# Editing a minibinder against a flavodoxin domain-containing protein

The surface this binder covers on its target, a flavodoxin domain-containing protein, is a patch of helix, loop and a little strand. Tryptophans and other nonpolar side chains lie there alongside charged and polar ones. Every structure and every effect on binding described here is computed by a prediction model, not measured in a laboratory.

Target sequence: MRTLIIYTSVHHGNTGKVAQAMAGALGADMVDAAGAEPGLIDHYDLIGFGSGIYHGRHHQTLFRFVEMLPAVDGTLAFVFSTSGRGVAQDHTALKQVLEAKGFWIVGDFVCKGWDTYTVLGLVGGINKGRPDARDLAHAAAFADDLARHWGDAGR

Starting minibinder, 93 residues: MSKKELKKARRKLKKKKDKAKRKVFKVQRKLEKKIGKLESQIEEAEAAGNEELAEALKAELAEVKAEAKKTSEYKSKLIRYFFKKENELKALE

The two are predicted to dock like this:
């Protein structure tokens, strides 16, 4: 199954590290959302979307990229994030816009990451050292589960 | 089947798929919202020292999470069903 991971990584590279762990397990290509062309997704069966969380939602570059997409016909997607809170409720907005484009959302993954955003930066941040090796192993395990569920469901 | 009949069948299948997809997504959103609310209520009950309420809320949370798991499993079956039907139509071309 051809897999692409579209991510935005700012501050400390947290989302990039998680994306790399997932890509290893999925055999996925990786691209930064800011540099991705919308037509790229036509070459893939499964698309991952990940970023840090800002004001309770994913980074705006993911939303801009999704806005530029034509409607898709049941392409598989998953979402992931790194944040100080690490809560799945922060994925709601991105899942909504992906569903409206026609994606099947088949999983989501949250991971704590070193967060120096806003006033947390004034005190050195929280979750320093995250994501760690255990977090990356969990990300790889999530990706392995997706591959096992969908690897033989090709069109 | 004729090309015209195949095109009509594909359009009808897509409409069924889109309807099923939106319905499942709506259910999943409702369950996710309920889980988040229960988790907040559990935190409040524990902070207030109301362990009896916290335990009751945890039991409700477990039931909602089980429903969410069943909904996710159903969604997977729907996805495979529509892949199969789409492949059957593609094979008639």
């Amino acid at each position: 199954m051809r897999t692409l991971i579209i991510y935005t990584s700012v501050h400390h590279g947290n989302t990039g590290k998680v994306a790399q762990a997932m890509a290893g397990a999925l055999g996925a290509d990786m691209v930064d959302a800011a540099g991705a062309e919308p037509g790229l997704i036509d070459h893939y069966d499964l698309i991952g979307f990940g970023s840090g969380i800002y004001h309770g939602r994913h980074h705006q570059t993911l939303f801009r990229f999704v806005e530029m997409l034509p409607a898709v016909d049941g392409t598989l997607a998953f979402v992931f994030s790194t944040s100080g809170r690490g809560v799945a409720q922060d994925h709601t907005a991105l899942k909504q816009v992906l569903e409206a484009k026609g994606f099947w959302i088949v999983g989501d993954f949250v991971c704590k990451g070193w967060d120096t955003y806003t006033v947390l930066g004034l005190v050195g941040g929280i979750n320093k050292g995250r994501p760690d090796a255990r977090d990356l192993a969990h990300a790889a395990a999530f990706a392995d589960d997706l591959a096992r569920h969908w690897g033989d469901a090709g069109r | 089947m004729s090309k015209k009949e195949l095109k009509k069948a594909r359009r009808k299948l897509k409409k069924k798929k889109d309807k099923a997809k939106r319905k499942v997504f709506k259910v999943q959103r409702k369950l996710e919202k309920k889980i988040g609310k229960l988790e907040s209520q559990i935190e409040e009950a524990e902070a207030a020292g109301n362990e009896e309420l916290a335990e009751a809320l945890k039991a409700e949370l477990a039931e909602v999470k089980a429903e969410a798991k069943k909904t996710s499993e159903y969604k997977s079956k729907l996805i495979r069903y529509f892949f199969k039907k789409e492949n059957e139509l593609k094979a008639l071309e």

The binder meets the target with two helices. On helix 1, K17 forms a salt bridge with target D73, K21 rests against target G102 and W104, and F25 lies across target K95, Q96 and E99. On helix 2, K75, S76, I79, R80 and F83 cover the area around target L76, W104 and W150.

Step 1. Relative to the starting design, K21W, R29E and E86V together are predicted to make the interaction with the target much weaker. Binder K21 had hydrogen-bonded to the backbone of target G102, R29 had touched target Q96, and E86 had sat near target D73. The variant cannot be placed reliably, so its contacts are unknown and no single edit can be blamed.

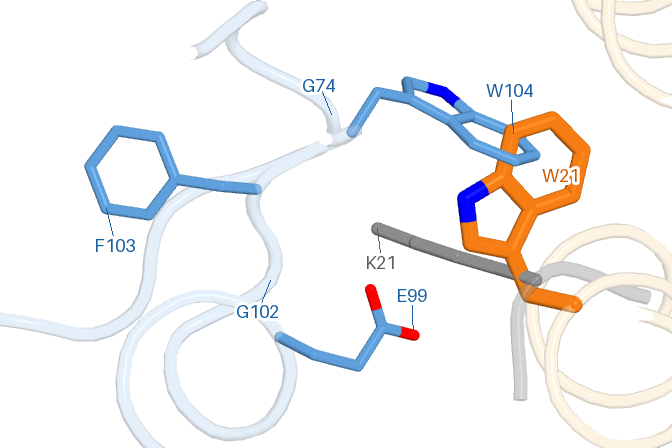
K21W laid onto the earlier pose near target E99, G102 and W104, with the old side chain gray, the new one orange and target residues blue. Dashes in these pictures mark polar contacts in a single prediction; the text follows the consensus of the predictions, so the two can differ.

Step 2. The thing to know about F25L, E86N and N87M is that they leave the predicted interaction about where it was. The smaller leucine keeps target E99 but loses K95 and Q96, and neither N86 nor M87 makes a lasting contact. Removing a negative charge near target D73 may offset the lost packing. The starting design stays.

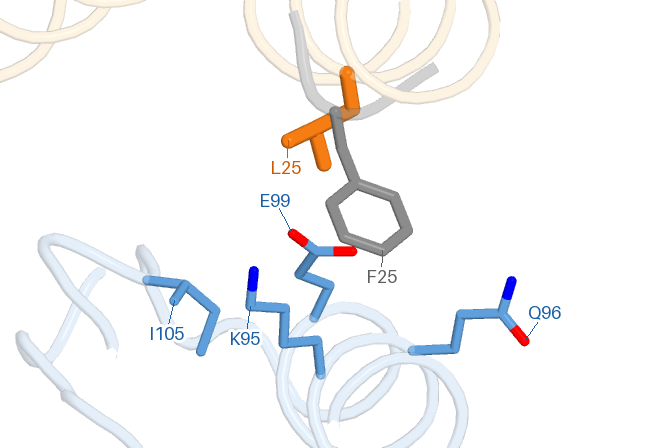
F25L beside target K95, Q96, E99 and I105.

Step 3. According to the prediction, K21G makes the binder far worse at holding the target. Glycine has no side chain to replace lysine's contacts with target G102 and W104, and no dependable pose emerges. The lost contacts probably matter, though glycine may also loosen helix 1.

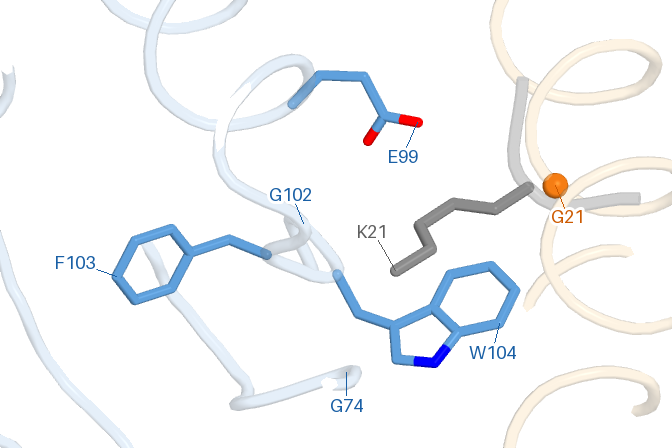
K21G laid onto the earlier pose near target E99, G102 and W104.

Step 4. Relative to the best design so far, F25R, R29N and I79L are predicted to weaken the interaction greatly. Binder F25 and R29 had rested on the target helix carrying Q96, while I79 spanned target W104 and W150. Packing could suffer on either binder helix, but the new arrangement is too uncertain to tell.

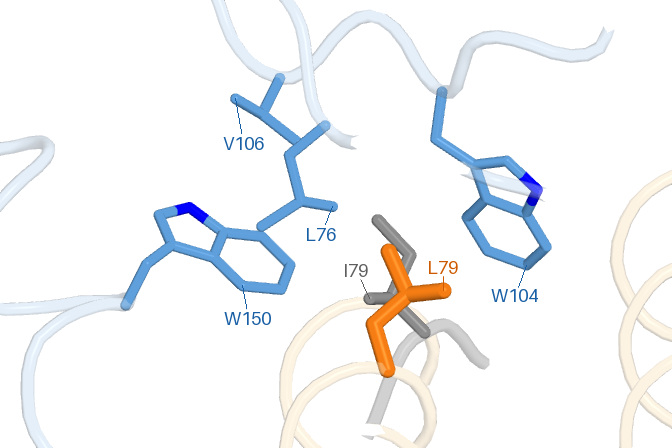
I79L among target L76, W104, V106 and W150.

Step 5. The thing to know about K14R, K75E and L78K is that they sharply weaken the modelled interaction. Binder K14 and L78 had only grazed the target, whereas K75 lay against target W104 and hydrogen-bonded to the backbone of I105. Glutamate cannot donate that bond, which makes K75E a suspect, though there is no trustworthy pose to check.

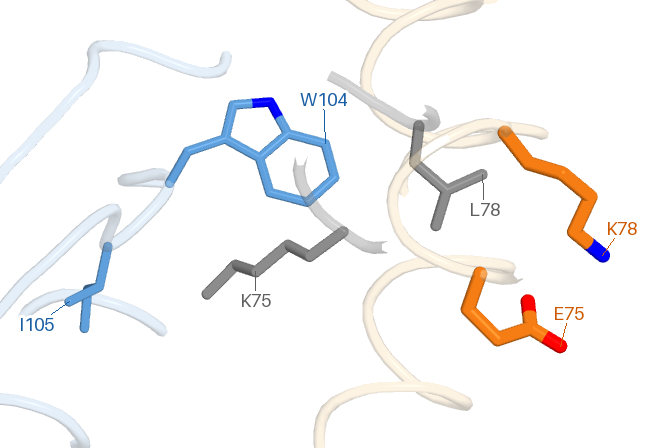
K75E and L78K laid onto the earlier pose beside target W104 and I105.

Step 6. According to the prediction, E86N makes the binder better at holding the target. The glutamate on helix 2 had sat close to the equally negative target D73. The neutral asparagine makes no steady contact, so the gain plausibly comes from reduced repulsion. Binder K21 also trades its hydrogen bond to target G102 for a backbone hydrogen bond and salt bridge with target E99. E86N is carried forward.

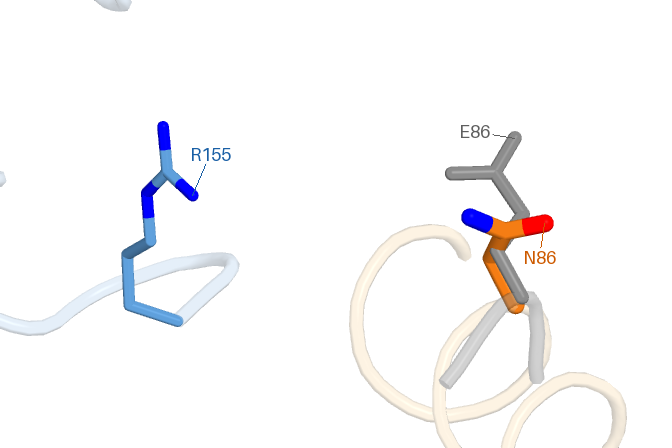
E86N with target R155.

Step 7. Relative to the best design so far, K17N, E32R and L78D make the predicted interaction much weaker. Asparagine cannot keep K17's salt bridge with target D73, arginine reverses the charge that paired with target K95, and aspartate brings a charge near target W104. Any of these could contribute, and the binder's placement is unresolved.

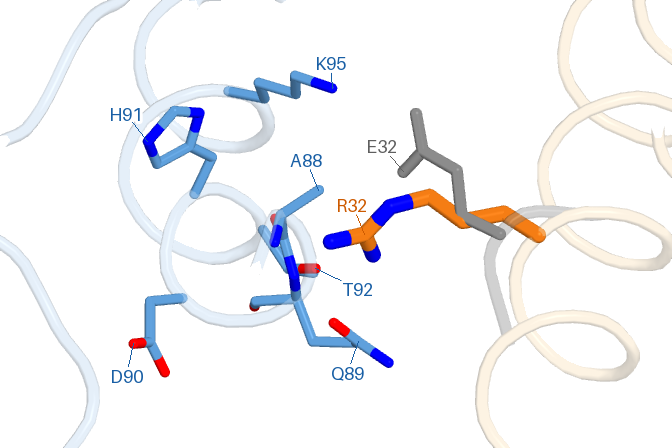
E32R laid onto the earlier pose near target Q89, T92 and K95.

Step 8. The thing to know about K21V, S76W and I79Y is that they greatly weaken the computed interaction. The pose shifts: binder W76 spreads along the target helix from F142 to W150, and Y79 meets target V106 and W150 but not W104. Binder V21 has no lasting contact, and K17 lets go of target D73. The new aromatic packing apparently cannot make up for these losses.

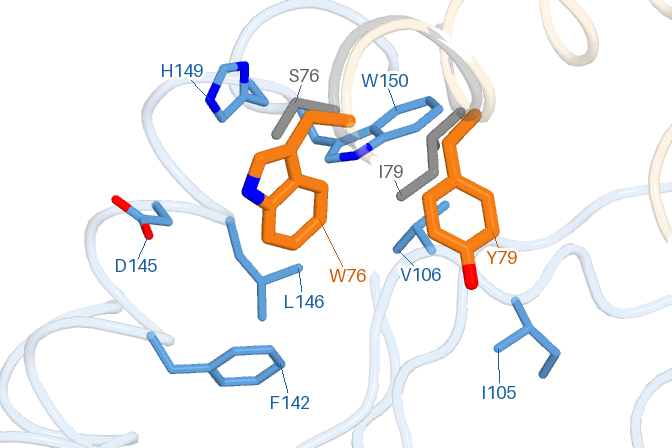
S76W and I79Y near target V106, F142 and W150, with the earlier binder laid onto the variant's pose.

Step 9. According to the prediction, R29Q, F83H and N87S make the binder better at holding the target. Binder Q29 brushes target T92 and K95 as well as Q96, H83 keeps target L76 but loses A153, and S87 gives up a faint contact with target R155. Elsewhere, binder K21 gains packing against target F103, and R80 a hydrogen bond to target H149. These small changes do not clearly explain the gain. All three edits are carried forward.

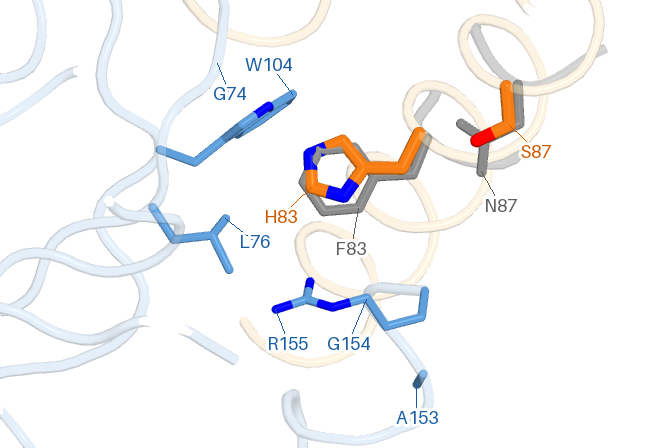
F83H and N87S near target L76, A153 and R155.

Step 10. Relative to the best design so far, F25Q, E32D and I79M are expected to make the interaction far weaker. The edits remove the ring lying across target K95, Q96 and E99, shorten the acid that reaches K95, and put a more flexible side chain by the target's tryptophans. Without a reliable pose, their effects remain guesses.

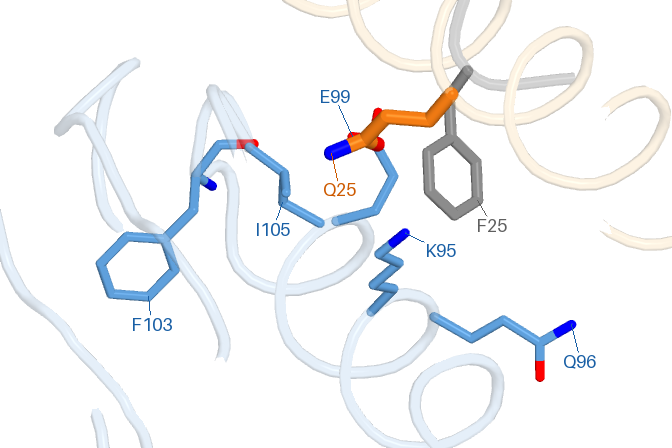
F25Q laid onto the earlier pose beside target K95, Q96 and E99.

Step 11. The thing to know about K21R, H83F and N86E is that they strengthen the predicted interaction. Arginine, long and positive like lysine, keeps the salt bridge and backbone hydrogen bond with target E99 and still lies against target G102 and W104, though it loses F103. Binder F83 regains target A153, and F25 now reaches target I105. Binder E86 returns near target D73, so the other edits presumably outweigh any repulsion. All three are carried forward, undoing E86N and F83H.

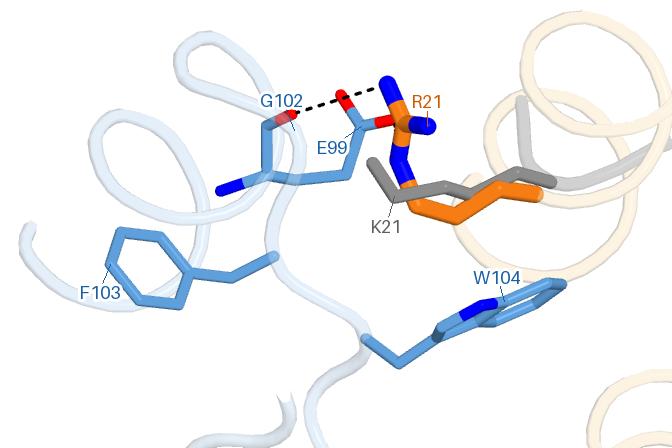
K21R with target E99, G102, F103 and W104.

Step 12. According to the prediction, G36T, K75L and L78F make the binder much worse at holding the target. Binder G36 and L78 had only skimmed target Q89 and W104, respectively. Leucine is nonpolar and cannot make K75's hydrogen bond to the backbone of target I105. That echoes step 5, but position 78 changes in both, and neither yields a credible pose.

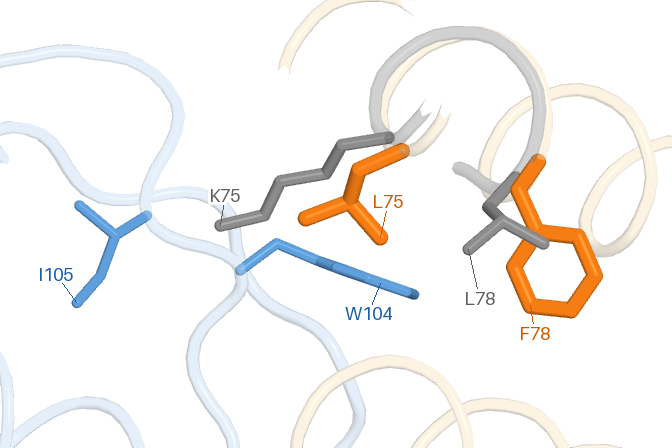
K75L and L78F laid onto the earlier pose beside target W104 and I105.

Step 13. Relative to the best design so far, I79E makes the modelled interaction far weaker. Isoleucine had nestled among target L76, W104 and W150, and with glutamate the binder has no convincing placement. The likely reason is the cost of taking a charge out of water and setting it among nonpolar side chains.

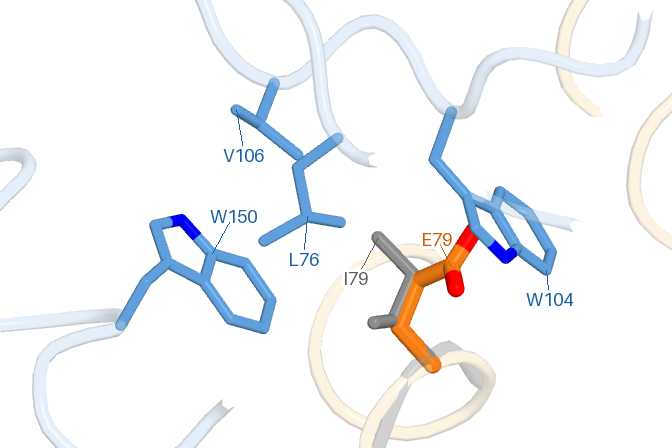
I79E laid onto the earlier pose among target L76, W104, V106 and W150.

Step 14. The thing to know about K14I is that it leaves the predicted interaction essentially alone. Both side chains lean on target D73 from helix 1, which suggests that this contact does not need a positive charge. The edit is not kept.

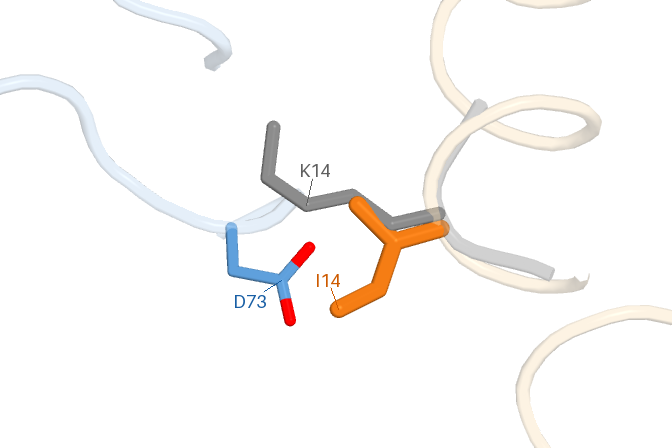
K14I beside target D73.

Step 15. According to the prediction, K14Y, K75M and R80T make the binder far worse at holding the target. It sits in a different pose, with M75 against target D29 and V31, T80 just reaching target L40, and Y14 without a steady partner. Losing the hydrogen bonds from binder K75 and R80 to the backbones of target I105 and H149 may help explain the move.

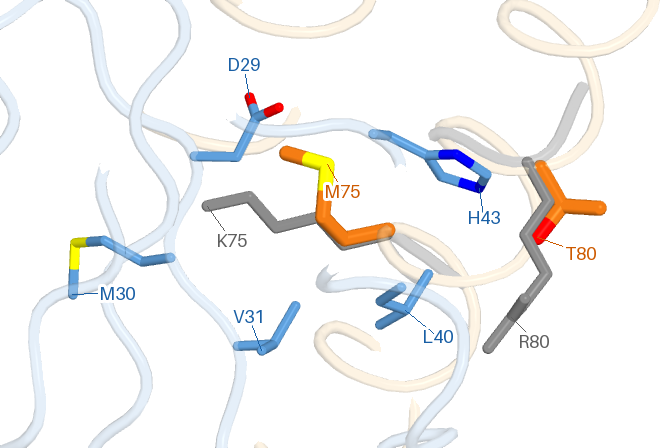
K75M and R80T near target D29, V31 and L40, with the earlier binder laid onto the variant's pose.

The best design overall comes from step 11 and is predicted to hold the target far better than the start. It differs from the start by K21R, R29Q and N87S.

Final sequence: MSKKELKKARRKLKKKKDKARRKVFKVQQKLEKKIGKLESQIEEAEAAGNEELAEALKAELAEVKAEAKKTSEYKSKLIRYFFKKESELKALE

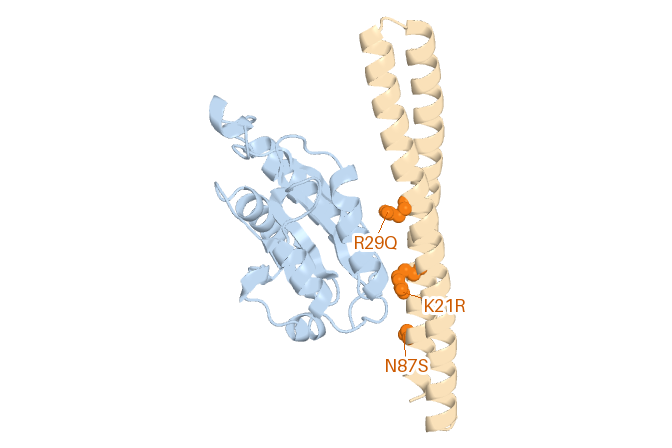
The final complex, with the target pale blue, the binder pale orange and side chains that differ from the start as orange spheres.

The predictions favor a long, positive side chain at binder position 21, reaching target E99 and lying against G102 and W104. They also favor a nonpolar one at 79, where isoleucine fits among target L76, W104 and W150. Single edits support the importance of both positions.

The evidence is less direct for the rest of the modelled interface. Binder F25 and F83 supply aromatic packing, K75 and R80 donate hydrogen bonds to the target backbone, and Q29 hydrogen-bonds to target Q96. Binder K17 and E32 pair with the opposite charges of target D73 and K95. Binder position 14 tolerates isoleucine, and neutral asparagine at 86 helps when tried alone, although the best design keeps glutamate.

The predictions argue most clearly against glycine at binder position 21 and a negative charge at 79. They also disfavor every tested combination that replaces K75, or that puts a nonpolar side chain at 21.